Designing a nanobody against Hfq

The target is the RNA-binding protein Hfq from unclassified Acidobacteriota: MNEARPKNPNERPAEAVQDDFLNRLRREQTPVTVLLTDGSRLAGRVKSFDRFSILLESQGQEQLLFKHAIASIAPSPTKAT

The starting nanobody, numbered sequentially rather than by an antibody scheme, is: QVQLQESGGGLVQAGGSLRLSCAASGSIYKISAGGWYRQAPGKQRELVAAIVFTDATHYANSVKGRFTISRDNAANTVYLQMNSLKPEDTAVYYCNVEDRRSPDYREDYWGQGTQVTVSS

Structure prediction before any mutation:
Amino acid sequence: MNEARPKNPNERPAEAVQDDFLNRLRREQTPVTVLLTDGSRLAGRVKSFDRFSILLESQGQEQLLFKHAIASIAPSPTKAT
Amino acid sequence: QVQLQESGGGLVQAGGSLRLSCAASGSIYKISAGGWYRQAPGKQRELVAAIVFTDATHYANSVKGRFTISRDNAANTVYLQMNSLKPEDTAVYYCNVEDRRSPDYREDYWGQGTQVTVSS
């Protein structure tokens, strides 16, 4: 029974690590591949994010992704040139 | 510092409605996202509804079509309109507010929780 926890669920280390990762991806404009929970993949760059969502930009188009629909997000393999 | 004041909970009969409010006060800069979570006794807390920085919304499947999240940034308040309430909606409801001061800095605040009890 995990809820003897009465309260305000404050800081969790996992959220701080996620924020650091997403901030780095956004600041560096790292190309990323997003794997969605339905198995599909999206490529782009993180433009911004909040607690629940990530705004991904690809080829001038923006796409809002809710984090619950994301299985993973990672840097894409880079250029071959 | 930011404080959240949750209100609007209470006891209601099945089929009834409640509107929860979560008002942020203090040194808040800009609400960028808001959410409502709930936790029933013996269960894990679950996300019920979220409104994100684009005003897009997300709902748990169990509440779609019945609950509506909204916000009024001029009032620094996030709302949850709960219609067609069922006994299984009985829980303590917690609001979450994200204050984003810059692209790199966000702070999350949580309310103390408000009890919603739906009697059959």

Every structure and binding outcome here comes from computation rather than experiment.

Step 1. The replacement under evaluation is D108L in CDR3, and the result is predicted to bind far more loosely than its parent, the starting design. Binder D108 forms a salt bridge with target R51 but also sits near the like-charged target E15. Leucine removes both the attraction and the repulsion. The variant cannot be placed reliably on Hfq, so the cause stays uncertain, and the parent is kept.

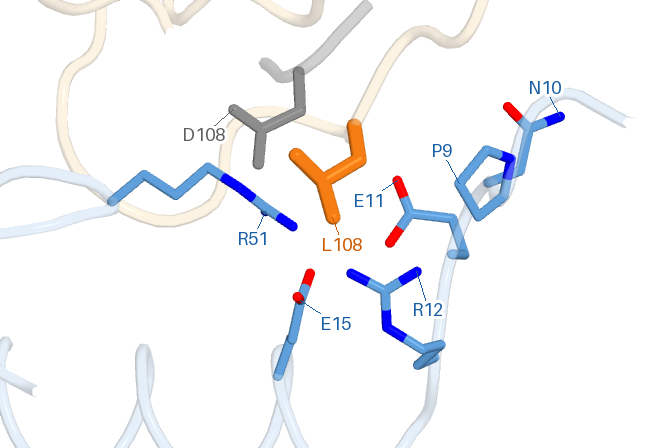
D108L laid onto the parent's pose near target E15 and R51, with the old side chain gray, the new one orange and target residues blue. Only one of the repeated predictions is pictured each time, with dashes for its possible hydrogen bonds; the description keeps to bonds found in a majority of the models.

Step 2. Per the predictions, E107Y in CDR3 appears to be neutral. The pose shifts, but neither glutamate nor tyrosine holds a lasting contact with the target, which may be why so different a side chain is tolerated. The parent stays.

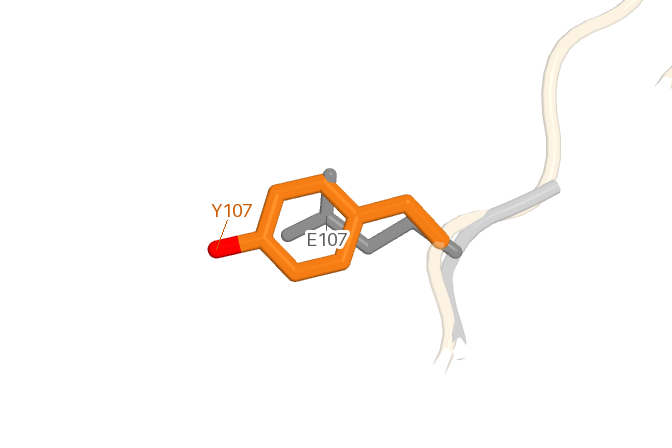
E107Y, with the parent laid onto the new pose and no target residue near enough to draw.

Step 3. D104E in CDR3 likely leaves modelled complex formation about the same. Binder D104 forms salt bridges with target R26 and R27, while the longer glutamate keeps only R26. Elsewhere, binder R100 gains a salt bridge to target D19 and contact with target F49, and binder P103 gains a backbone hydrogen bond to target N23. Gains and losses may cancel, and D104 is retained.

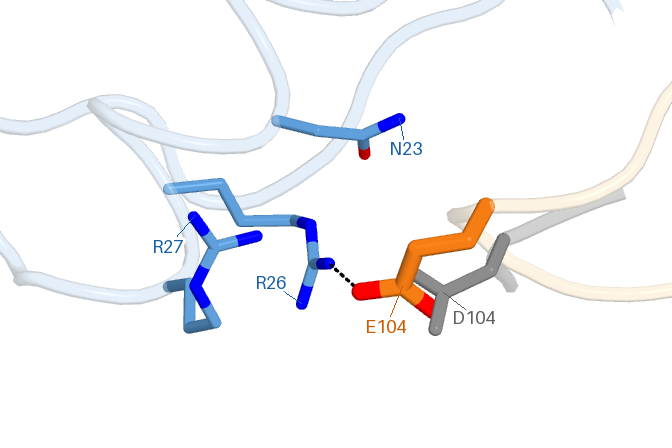
D104E near target N23, R26 and R27, with the parent laid onto the new pose.

Step 4. G34A in CDR1 and D108L in CDR3 are evaluated together, and the result is a tighter predicted binder than the parent. Binder residue 34 only grazes target F52, before and after. Binder L108 rests against target R51, giving up the salt bridge but escaping the like charge of target E15, and binder D104 gains packing against target R27. Since D108L alone fares so badly, A34 makes the difference when leucine is present, perhaps by steadying the backbone, although its contacts offer no explanation. Both replacements enter the new parent.

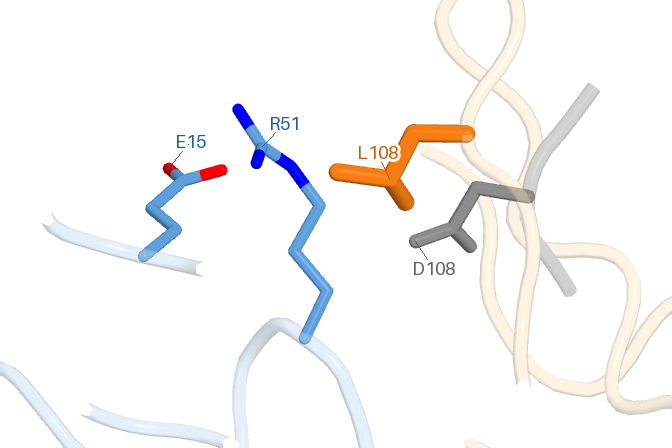
D108L beside target E15 and R51.

Step 5. By the calculations, E98D in CDR3 appears to compromise binding severely. Binder E98 lies against target D50 despite their like charges and hydrogen-bonds to the backbone of target R51. The variant has no dependable pose. Aspartate is one carbon shorter, so it plausibly falls short of that hydrogen bond while keeping the unfavorable charge. E98 stays.

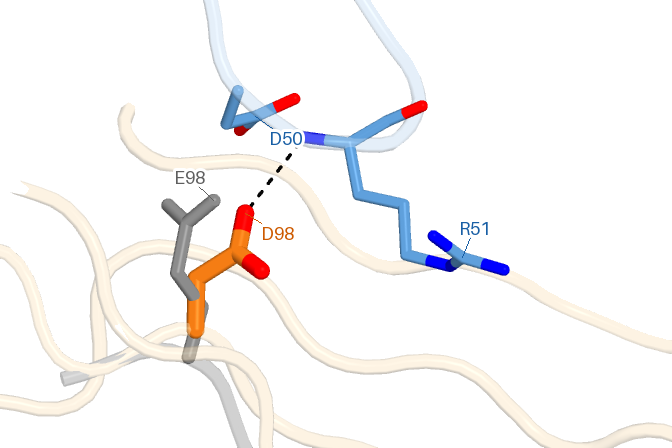
E98D beside target D50 and R51.

Step 6. T54N in CDR2 is predicted to strongly disfavor complex formation. Binder T54 sits against target L64, which asparagine hardly reaches. The pose moves, and the losses include binder V52's contact with target S53 and binder D104's backbone hydrogen bond to target N23. Threonine's methyl group probably suits the leucine better than a polar amide does. The parent is unchanged.

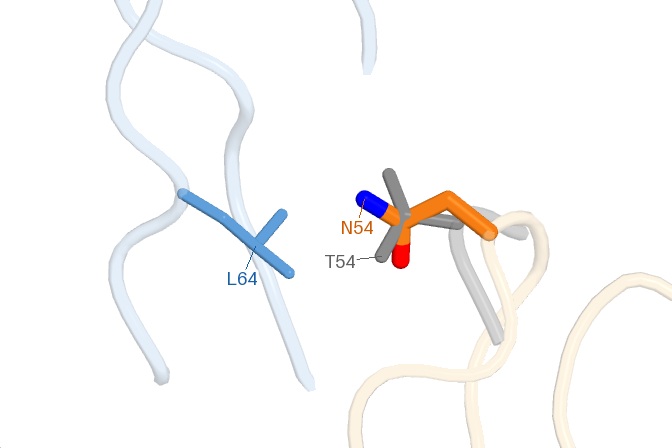
T54N beside target L64.

Step 7. The replacement tested is V52S in CDR2, and the nanobody is expected to bind more tightly than the parent. Binder V52 touches target D50, F52, S53 and F66, whereas serine keeps only F66. Binder D104 also stops packing against target R27. Lost contacts do not explain a gain, though a small polar side chain may fit more comfortably near target D50 and S53. S52 is carried forward.

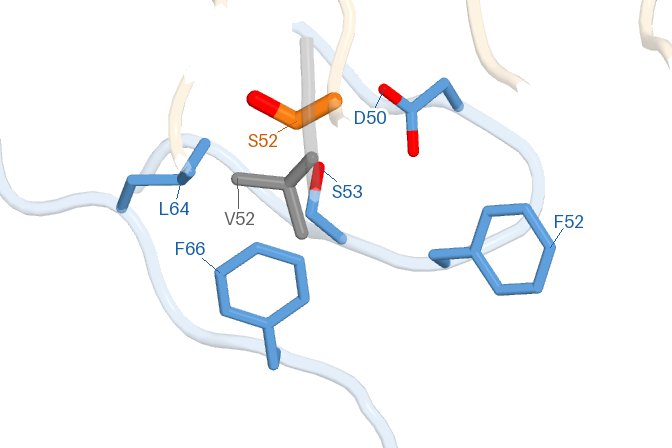
V52S among target D50, F52, S53, L64 and F66.

Step 8. In the model, A33Y in CDR1 with N96W in CDR3 appears to weaken binding greatly. Binder A33 nestles against target D50 and F52, and binder N96 both touches and hydrogen-bonds to target R51. No trustworthy pose emerges for the variant. The large aromatic rings may overcrowd this region, but neither replacement can be blamed separately. Both are dropped.

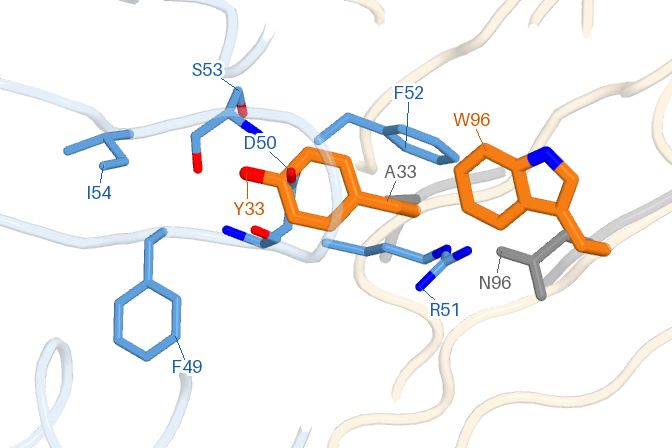
A33Y and N96W laid onto the parent's pose near target D50, R51 and F52.

Step 9. H58N in CDR2 likely has little effect on computed complex formation. Binder H58 lies against target F66 and H68, and asparagine keeps those contacts while hydrogen-bonding to H68. A smaller polar group thus seems able to stand in for the ring. With no clear gain, the parent keeps H58.

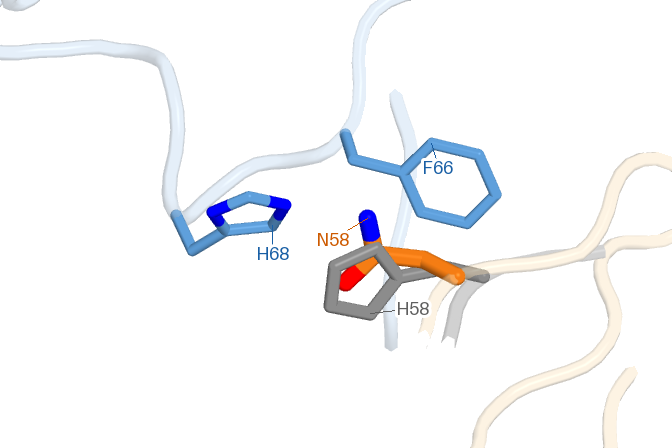
H58N beside target F66 and H68.

Step 10. Here S52H in CDR2 is evaluated, and the result is a far looser predicted binder than the parent. Binder S52 contacts target F66, while the histidine variant finds no reliable placement. A ring is probably too bulky for a space that accepts serine or valine. S52 remains.

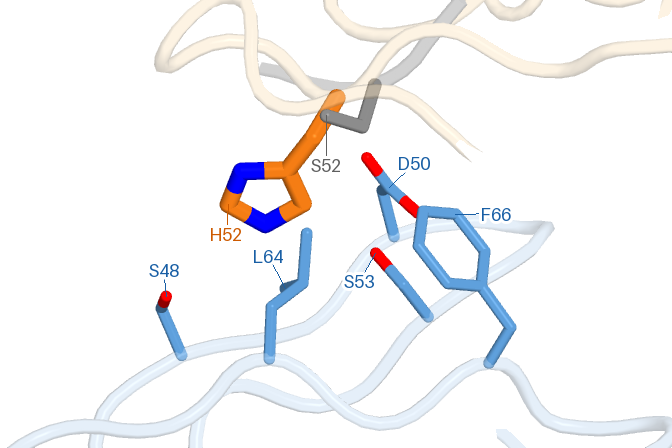
S52H among target S48, D50, S53, L64 and F66.

Step 11. Per the predictions, G35A in CDR1 with S52A in CDR2 appears to compromise binding heavily. In the parent, binder G35 just brushes target F52 and binder S52 meets target F66. The variant's pose is too uncertain to read. The added methyl at 35, the lost hydroxyl at 52, or both could be responsible, and neither replacement is kept.

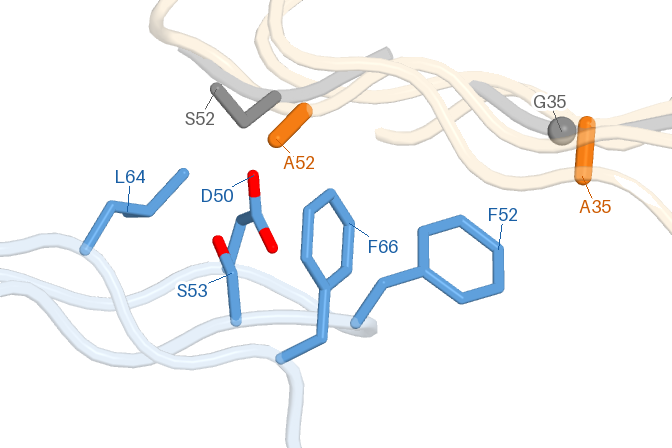
G35A and S52A near target D50, F52, S53, L64 and F66.

Step 12. G35S in CDR1 likely disfavors modelled complex formation by a wide margin. Binder G35 makes only glancing contact with target F52, yet serine leaves the complex without a credible pose. This position may have no room for a side chain, which would also fit step 11, without clearing S52A. Glycine stays.

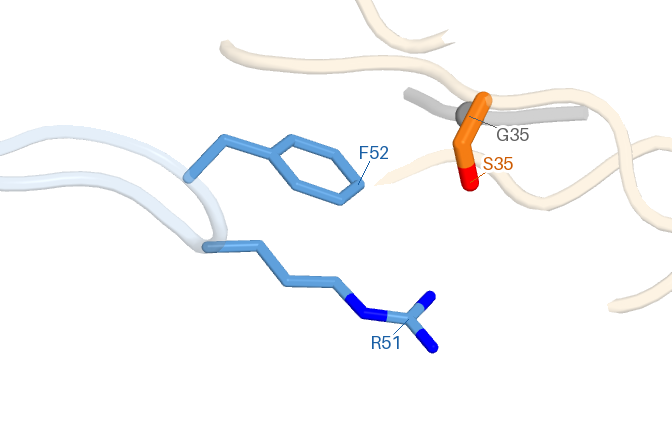
G35S beside target R51 and F52.

Step 13. The replacement examined is R100S in CDR3, and the nanobody is predicted to bind much more loosely than the parent. Binder R100 only skims target F49 and D50 in this parent, and serine makes no consistent contact. The pose shifts, and binder N96 loses its packing against target R51. Arginine's light contacts hardly explain so large a loss, though its charge may offset the neighboring acids, binder E98 and target D50. R100 is retained.

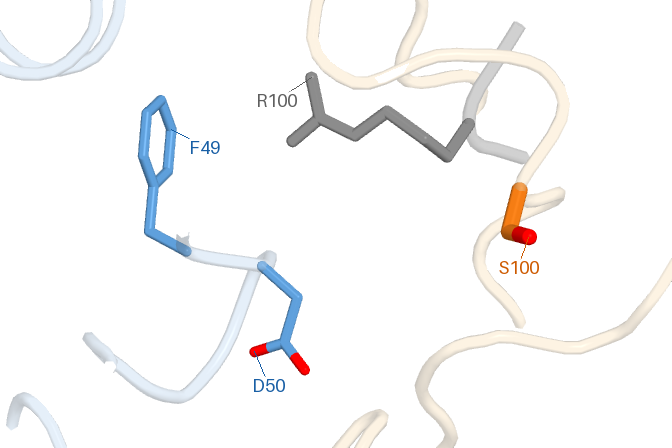
R100S beside target F49 and D50.

Step 14. As computed, A34P in CDR1 with N96Q in CDR3 appears to impair binding severely. Binder A34 is at the edge of contact with target F52, and binder N96 hydrogen-bonds to and rests against target R51. The variant cannot be positioned with confidence. Proline could distort the backbone and the longer glutamine could misplace its amide, but this step cannot separate the two. The parent stands.

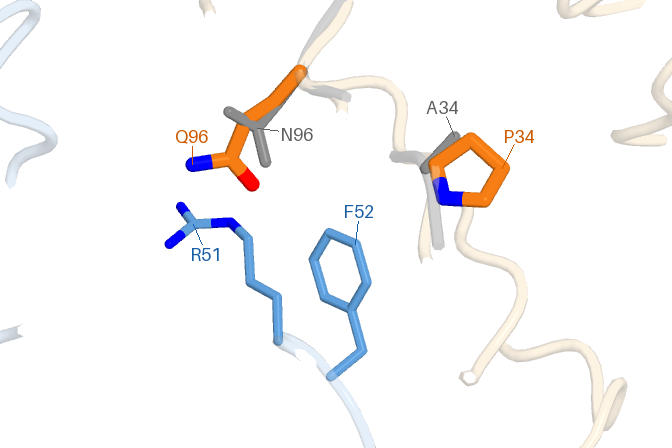
A34P and N96Q laid onto the parent's pose near target R51 and F52.

Step 15. R106S in CDR3 is expected to favor complex formation. Binder R106 forms a salt bridge with target D19, whereas S106 makes a backbone-to-backbone hydrogen bond with target V17. In the shifted pose, binder Y105 settles against target A16 and Q18, and the backbone of binder L108 hydrogen-bonds to that of target E15. The small side chain seems to let CDR3 lie alongside this target loop, outweighing the lost salt bridge. This variant becomes the parent.

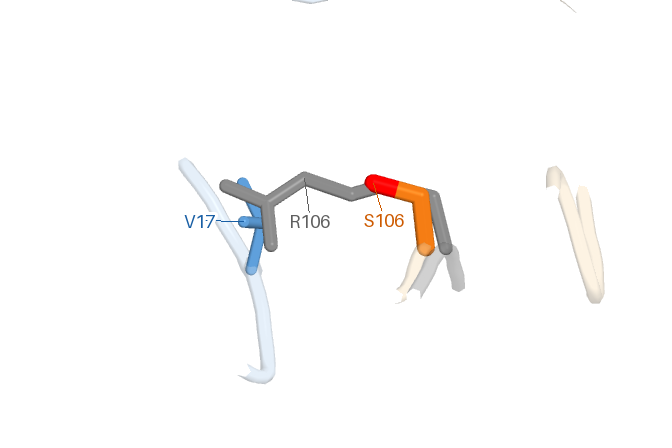
R106S beside target V17, with the earlier binder laid onto the new pose.

Step 16. H58V in CDR2 is under evaluation, and the result is a looser predicted binder than the parent. Valine still touches target F66 and H68 but cannot make the hydrogen bond to H68 that histidine makes in this parent. Binder T54 also loses contact with target L64. Together with the tolerated asparagine of step 9, this suggests that position 58 benefits from a hydrogen-bonding side chain. H58 stays.

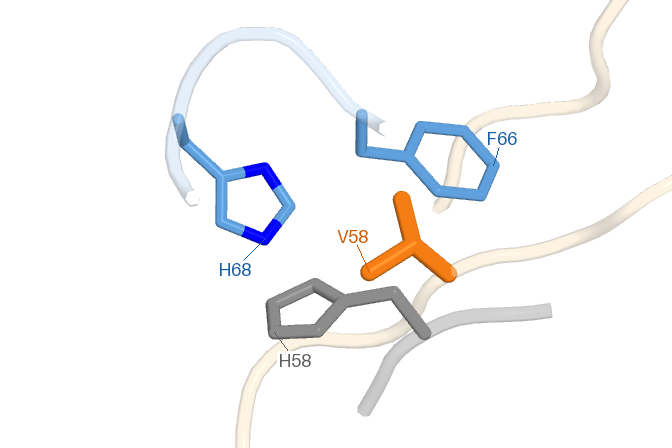
H58V beside target F66 and H68.

Step 17. According to the model, A56T in CDR2 appears to compromise binding greatly. Alanine and threonine both lie against target L64 and F66, but with threonine present, binder S52 no longer meets F66. The branched side chain may crowd its neighbor away, although this small change only partly accounts for so large a drop. A56 is kept.

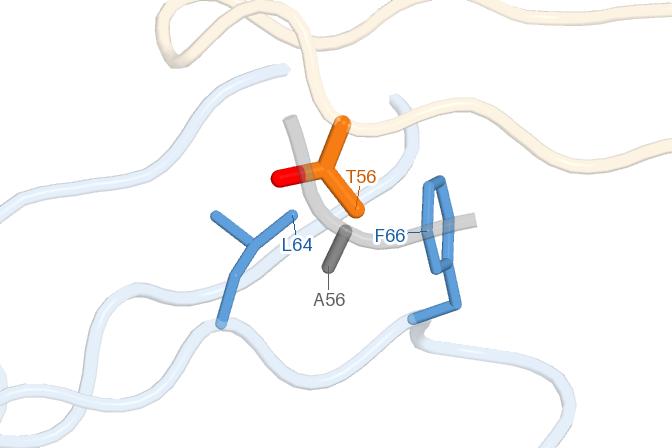
A56T beside target L64 and F66.

The best design overall comes from step 15. It carries G34A, V52S, R106S and D108L, has a confidently modelled interface, and is predicted to bind far better than the start.

Its sequence is: QVQLQESGGGLVQAGGSLRLSCAASGSIYKISAAGWYRQAPGKQRELVAAISFTDATHYANSVKGRFTISRDNAANTVYLQMNSLKPEDTAVYYCNVEDRRSPDYSELYWGQGTQVTVSS

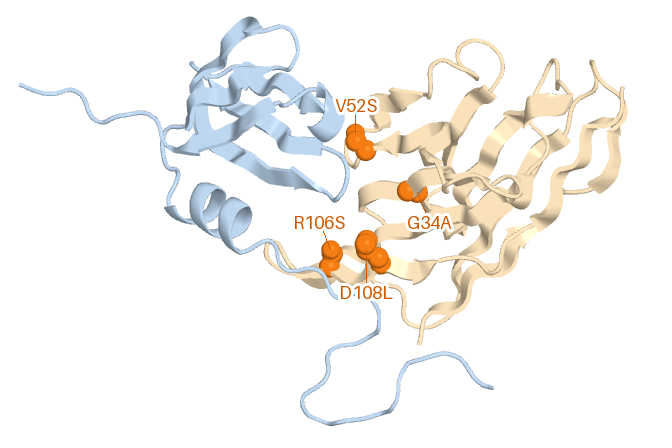
The whole final complex, with Hfq pale blue, the nanobody pale orange and the side chains that differ from the start as orange spheres.

Against the hydrophobic surface around target L64 and F66, the predictions favor compact CDR2 side chains: binder S52, T54 and A56. Binder position 58 does best with a residue that can both pack and hydrogen-bond to target H68, such as histidine or asparagine. Binder F53, never varied, spreads across target S48, F49, D50, L55 and L64.

Around target D50, R51 and F52, the favored binder has small CDR1 residues, A33, A34 and G35, while its untested framework Y37 and L47 and CDR2 A50 help enclose target F52. Binder Y37, N96 and E98 hydrogen-bond to target R51, and binder R100 to the backbone of target F49. Further along CDR3, either acid serves at binder 104, facing target R26. Serine at 106 is favored for backbone pairing with the target loop from E15 to Q18, and leucine at 108 is favored only together with A34.

The predictions argue against added bulk at binder 35, 52 and 56, asparagine at 54, valine at 58, a shorter acid at 98 and serine at 100. They also disfavor the pairs A33Y with N96W and A34P with N96Q, whose individual effects remain unknown.